# An antibody Fv against a Leptospira AcrR family regulator

The binder covers a mostly helical surface of an AcrR family transcriptional regulator from an unclassified Leptospira. Two stretches of the target form this site, mixing polar and charged side chains with hydrophobic ones.

Target: MQTPKESTKLSILNSAKEEFLEVGFDKASMRKIAKKANVSTSNIYNYFTNKEGILEQLVQSIISSIESGLNHISSDDHVEKRLNFSYETLKNRFNVILFFVDENRDILDLLLFHSNGSVFSNFLEDFTERITQLNIRQINYYKEHKGMQSLVTHDFFIRNLVSFFLNIFVEMIKNKKSKEEILEMEDNFLKFMHYGSKAILLDVNES

Starting Fv: VH: EVQLVESGGGLVQPGGSLRLSCAASEFALSNYAMSWVRQAPGKGLEWVSVIFNIFPPQYADSVKGRFTISRDSSKNTLYLQMNSLRAEDTAVYYCARSFLFRVFAYWGQGTLVTVSS VL: DIQMTQPPSPLFASVGDRVTITCRASQSIGNFLAWYQQKPGKAPKLLIYKANKLQSGVPSRFSGSGSETEFTLTISSLQPDDFATYYCQQTFSTSTTFGQGTKVEIK

The structures and binding effects here are plausible, but all are computed rather than measured. Numbering is sequential along each chain, and residues without a heavy-chain or light-chain label belong to the target. Each design modifies the best so far, called the incumbent.

## Light-chain Phe92 to leucine

This design puts leucine in place of light-chain Phe92, a CDR-L3 residue that packs on Gln133 and hydrogen-bonds to Arg130 through its backbone. The variant's interface is predicted to bind better, and it becomes the incumbent. Leucine keeps both contacts and also packs on Arg130, perhaps because a branched side chain fits there more easily than a ring.

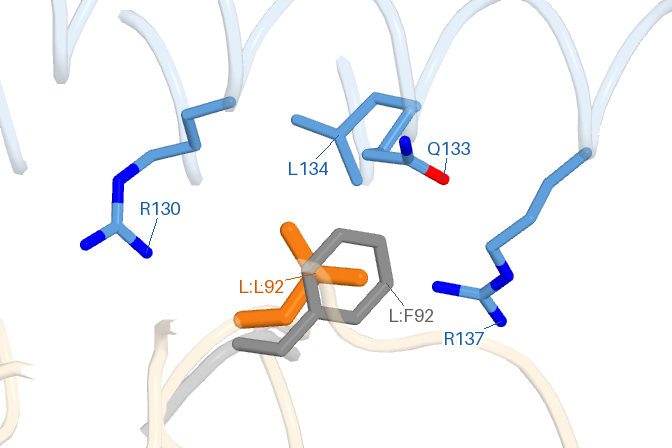
Leucine at light-chain 92 near Arg130 and Gln133, with old side chains gray, new ones orange and target residues blue throughout the close-ups. Each close-up shows one of several predicted models, with close polar atoms joined by dashes; some don't hold up in repeat predictions, and the text doesn't count them.

## Heavy-chain Arg102 to asparagine, light-chain Gly30 to serine

Asparagine goes in place of heavy-chain Arg102, which forms a salt bridge with Glu67, and serine in place of light-chain Gly30, which has no steady contact. Set against the incumbent, this variant is a stronger predicted binder, and both swaps stay. The asparagine's backbone hydrogen-bonds to Glu67, while serine hydrogen-bonds to Glu129 and packs on it and Gln133. Either swap could explain the gain.

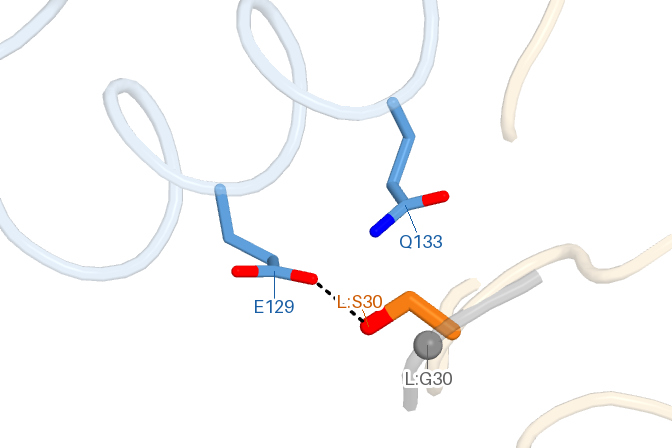
Serine at light-chain 30 with Glu129 and Gln133.

## Light-chain Tyr49 to tryptophan

Here tryptophan stands in place of light-chain Tyr49, a framework residue that grazes Val119. The variant is expected to bind about equally, so tyrosine stays. The larger ring does pack on Val119, but that peripheral contact apparently adds little.

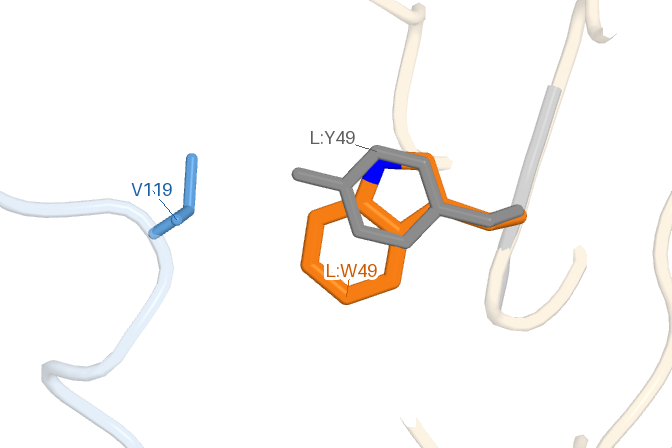
Tryptophan at light-chain 49 with Val119.

## Heavy-chain Phe52 to serine and Phe55 to methionine, light-chain Phe32 to lysine

In CDR-H2, serine goes in place of heavy-chain Phe52, which lies against Glu67, Ser68 and Asn71, and methionine in place of heavy-chain Phe55, which covers Ser68, Gly69 and His72. Lysine replaces light-chain Phe32, which rests on Glu129 and Arg130. The modelled interface binds far worse, and the design is dropped. No reliable pose emerges; losing three packing rings at once may be too much.

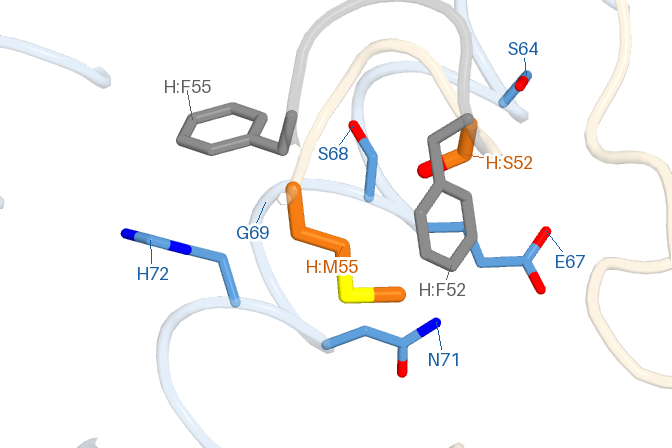
Serine at heavy-chain 52 and methionine at 55, overlaid on the incumbent's pose near Ser68, Asn71 and His72.

## Heavy-chain Phe99 to histidine, light-chain Lys50 to phenylalanine

Histidine goes in place of heavy-chain Phe99, which packs on Val119 and makes a backbone hydrogen bond to Gln60. Phenylalanine replaces light-chain Lys50, the salt-bridge partner of Asp126. This variant is a weaker predicted binder than the incumbent, which stays. Histidine only brushes Glu56 and Gln60, and phenylalanine only brushes Asp126 and Arg130. The lost packing, the lost charge pair or both could be responsible.

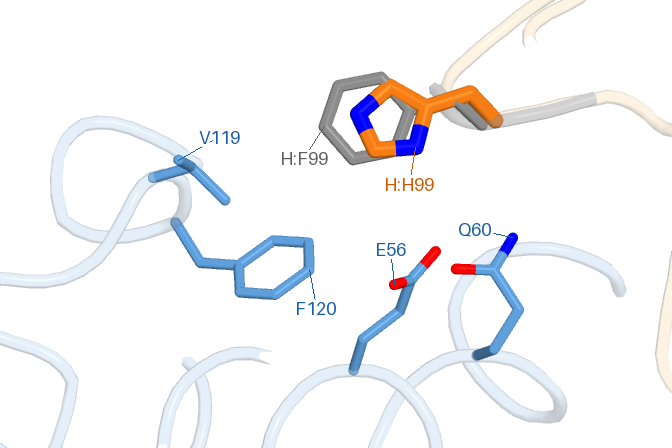
Histidine at heavy-chain 99 with Glu56, Gln60 and Val119.

## Heavy-chain Phe52 to leucine and Asn53 to isoleucine, light-chain Asn31 to phenylalanine

Leucine goes in place of heavy-chain Phe52, on Glu67, Ser68 and Asn71, and isoleucine in place of heavy-chain Asn53, which hydrogen-bonds to Ser65 and the Ser61 backbone. Phenylalanine replaces light-chain Asn31, which has no steady contact. The variant is expected to bind better and becomes the incumbent.

Leucine packs on Ser68, Asn71 and His72. Isoleucine lies along Ser64, Ser65 and Ser68, with a backbone hydrogen bond to Ser68, and the new ring covers Asp126 and Glu129. Even polar surfaces offer carbon atoms to pack against, which may explain the combined gain.

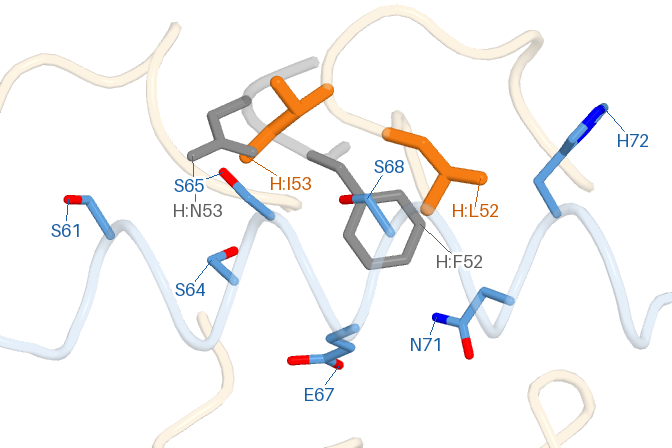
Leucine at heavy-chain 52 and isoleucine at 53 with Ser64, Ser65, Ser68 and His72.

## Heavy-chain Leu52 to tryptophan and Pro56 to valine

Tryptophan goes in place of heavy-chain Leu52, on Ser68, Asn71 and His72, and valine in place of heavy-chain Pro56, which grazes His72. The computed interface binds far worse, so neither is kept. Tryptophan trades His72 for Glu67, valine has no steady contact, and heavy-chain Ala33 loses its backbone hydrogen bond to Ser64. Added bulk or the loss of proline's rigidity may unsettle CDR-H2.

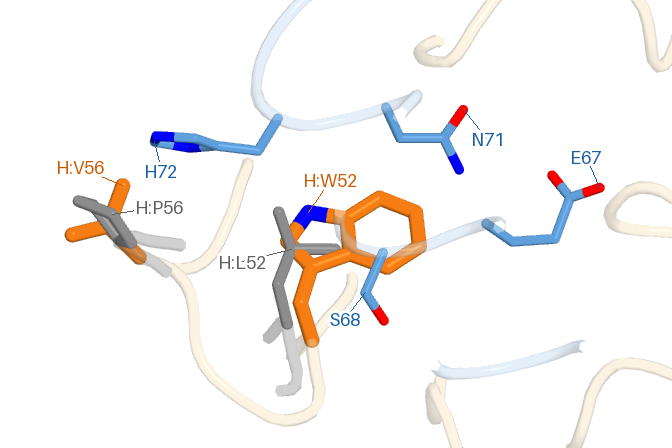
Tryptophan at heavy-chain 52 and valine at 56 with Glu67, Ser68 and His72.

## Heavy-chain Phe55 to arginine

This design has arginine in place of heavy-chain Phe55, whose ring covers Ser68, Gly69 and His72. It is a weaker predicted binder, and the incumbent stays. Arginine packs only on Asn71. Glycine leaves the helix backbone exposed, and a flat ring probably covers that spot better than a flexible, charged chain.

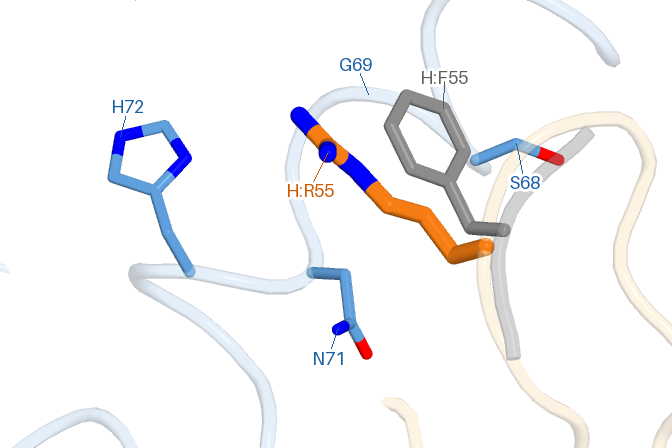
Arginine at heavy-chain 55 with Ser68, Gly69, Asn71 and His72.

## Heavy-chain Phe101 to isoleucine, light-chain Tyr49 to asparagine

Isoleucine goes in place of heavy-chain Phe101, which reaches from CDR-H3 among Ile63, Ile66, Glu67, Leu70, Phe123, Phe127 and Arg130. Asparagine replaces light-chain Tyr49, at the edge of Val119. The variant is expected to bind far worse and is discarded. Isoleucine keeps a backbone hydrogen bond to Glu67 but packs only on Arg130, and asparagine has no steady contact. The vacated hydrophobic pocket is the likelier cause, though neither swap is tested alone.

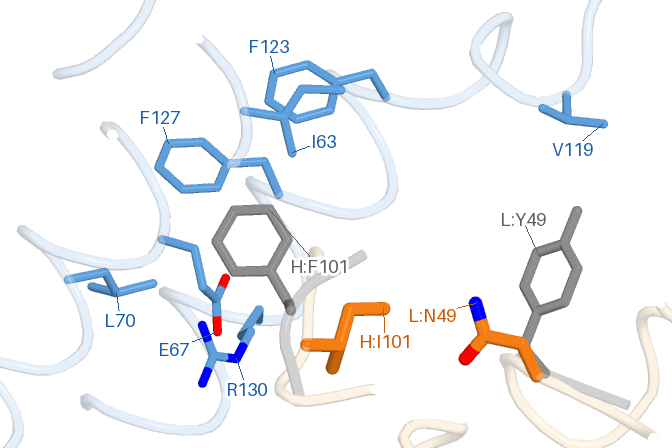
Isoleucine at heavy-chain 101 and asparagine at light-chain 49 with Ile63, Val119, Phe123 and Arg130.

## Light-chain Phe32 to lysine and Thr91 to arginine

Lysine goes in place of light-chain Phe32, on Glu129 and Arg130, and arginine in place of light-chain Thr91, whose backbone hydrogen-bonds to Arg130. The predicted interface binds far worse, and the incumbent stays. The Fv adopts a different pose, where lysine has no steady contact and arginine skims Ser64. Two added positive charges may be repelled by Arg130.

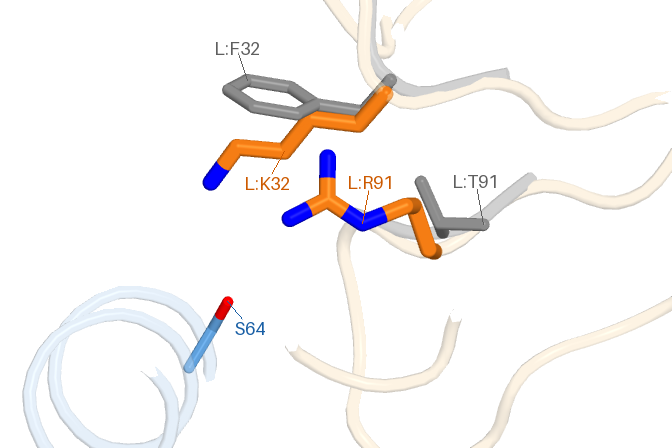
Lysine at light-chain 32 and arginine at 91, with Ser64 drawn and the incumbent overlaid on the variant's pose.

## Heavy-chain Gln58 to leucine, light-chain Asn52 to serine and Lys53 to threonine

Leucine goes in place of heavy-chain Gln58, which hydrogen-bonds to the Asn71 backbone. Serine and threonine replace light-chain Asn52 and Lys53, neither in steady contact. The variant is an equivalent predicted binder and is not adopted. Leucine packs on Asn71 and Ser75, perhaps offsetting the lost bond, while the light-chain pair stays clear of the target.

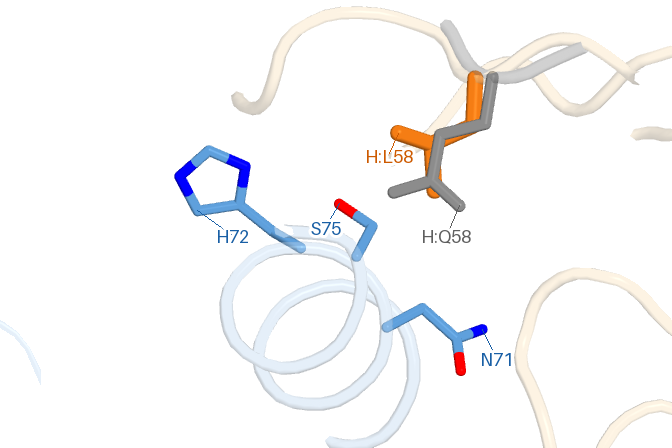
Leucine at heavy-chain 58 with Asn71 and Ser75.

## Heavy-chain Asn102 to threonine

Here threonine stands in place of heavy-chain Asn102, whose backbone hydrogen-bonds to Glu67. The variant is expected to bind worse, so asparagine stays. Threonine makes no steady contact. Because the lost bond comes from the backbone, threonine's branching may act by altering the loop's shape.

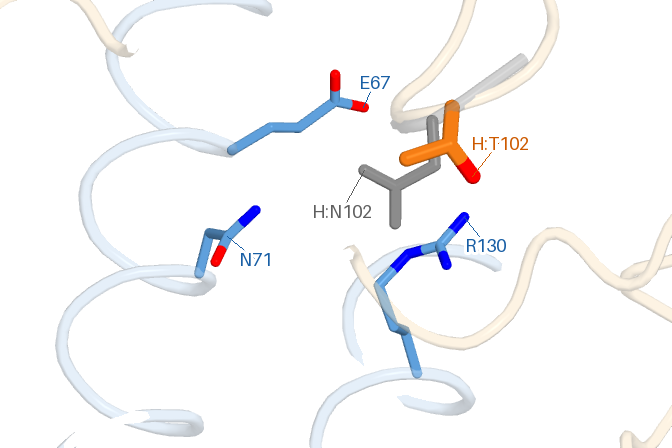
Threonine at heavy-chain 102 with Glu67, Asn71 and Arg130.

## Heavy-chain Asn31 to glutamine

Glutamine goes in place of heavy-chain Asn31, a CDR-H1 residue that brushes Ser61 and Ser64. The modelled interface binds no differently, and the incumbent stays. The longer amide touches the same serines just as lightly, so it seems to gain nothing.

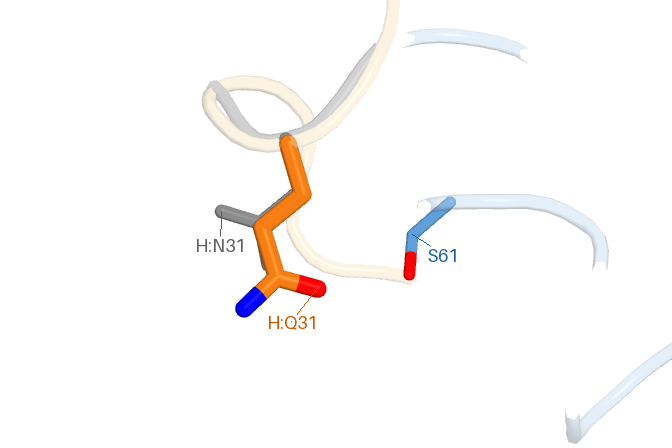
Glutamine at heavy-chain 31 with Ser61.

## Heavy-chain Ile53 to phenylalanine and Phe101 to serine

Phenylalanine goes in place of heavy-chain Ile53, along Ser64, Ser65 and Ser68, and serine in place of heavy-chain Phe101, in the hydrophobic pocket. This variant is a weaker predicted binder and is dropped. The new ring no longer packs on Ser68. Serine hydrogen-bonds to Glu67 and Arg130 but leaves the pocket empty. Those bonds might explain why the loss is milder than with isoleucine, although the accompanying swaps differ.

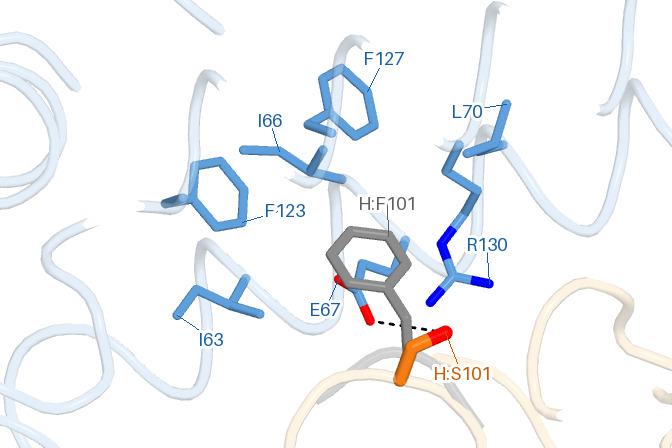
Serine at heavy-chain 101 with Ile63, Glu67, Phe123 and Arg130.

## Light-chain Phe32 to methionine

This design has methionine in place of light-chain Phe32, on Glu129 and Arg130. It is expected to bind about equally, so phenylalanine stays. Methionine keeps both contacts and reaches Gln133. Together with the lysine designs, this suggests that the position needs nonpolar bulk, though not necessarily a ring.

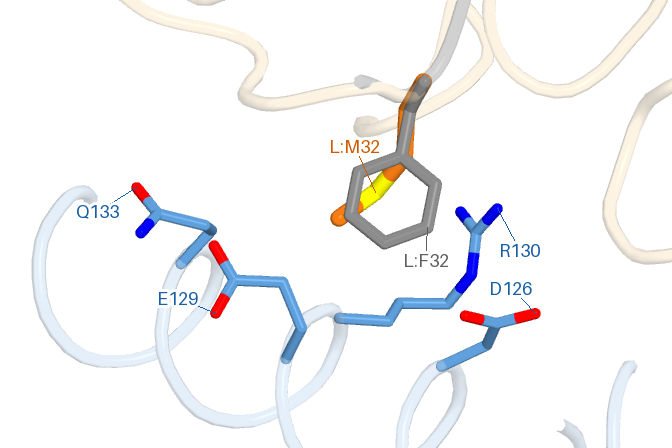
Methionine at light-chain 32 with Glu129, Arg130 and Gln133.

## Heavy-chain Leu52 to phenylalanine and Pro56 to isoleucine, light-chain Phe31 to glutamine

Phenylalanine goes in place of heavy-chain Leu52, on Ser68, Asn71 and His72, and isoleucine in place of heavy-chain Pro56, beside His72. Glutamine replaces light-chain Phe31, which covers Asp126 and Glu129. The computed interface binds far worse, and the incumbent stays. The restored ring trades His72 for Glu67, and the other new residues lack steady contacts. Earlier incumbents carry that ring, so the other swaps may share the blame.

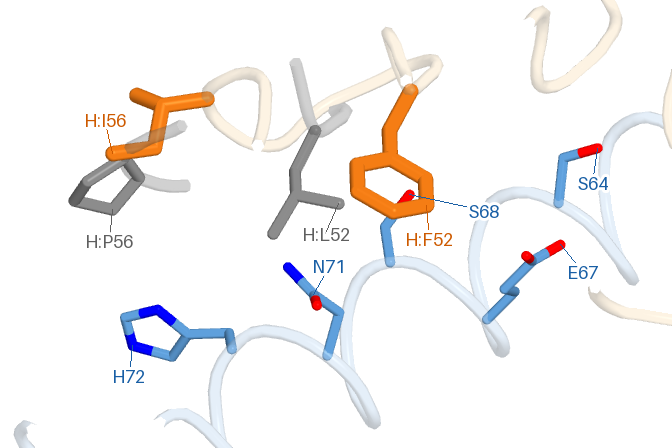
Phenylalanine at heavy-chain 52 and isoleucine at 56 with Glu67, Ser68 and His72.

## The resulting Fv

The best design carries heavy-chain Leu52, Ile53 and Asn102 with light-chain Ser30, Phe31 and Leu92. It is predicted to bind far better than the starting Fv, with a confidently modelled interface.

Final Fv: VH: EVQLVESGGGLVQPGGSLRLSCAASEFALSNYAMSWVRQAPGKGLEWVSVILIIFPPQYADSVKGRFTISRDSSKNTLYLQMNSLRAEDTAVYYCARSFLFNVFAYWGQGTLVTVSS VL: DIQMTQPPSPLFASVGDRVTITCRASQSISFFLAWYQQKPGKAPKLLIYKANKLQSGVPSRFSGSGSETEFTLTISSLQPDDFATYYCQQTLSTSTTFGQGTKVEIK

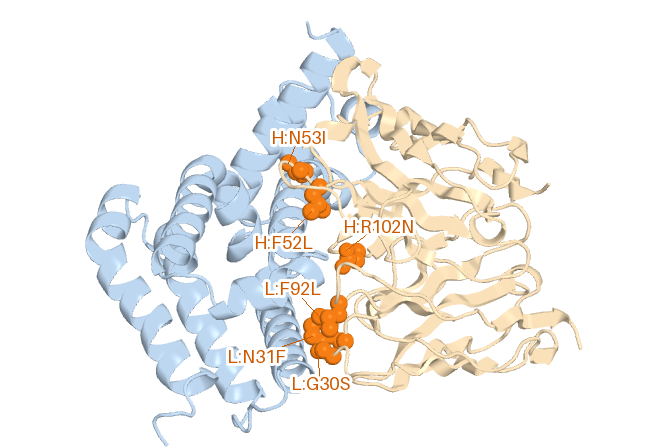
The final complex, with the target pale blue, the binder pale orange and side chains that differ from the start as orange spheres.

## What this target wants

The predictions favor an aromatic anchor at heavy-chain 101, filling the pocket lined by Ile63, Ile66, Leu70, Phe123 and Phe127, with asparagine beside it at heavy-chain 102. Along the helix from Ser64 to His72, they favor branched nonpolar residues at heavy-chain 52 and 53 and a flat ring at heavy-chain 55.

Around Glu129, Arg130 and Gln133, they favor a small hydrogen-bonding residue at light-chain 30 and nonpolar packing from light-chain 31, 32 and 92. Heavy-chain Phe99 on Val119 and light-chain Lys50 on Asp126 also look worth keeping. Heavy-chain 31 and 58 tolerate the swaps tried.

The predictions disfavor shrinking the anchor, adding positive charge beside Arg130, arginine at heavy-chain 55, and replacing heavy-chain Pro56 while enlarging heavy-chain 52. Much of this advice rests on grouped swaps, so it applies more securely to combinations than to single residues.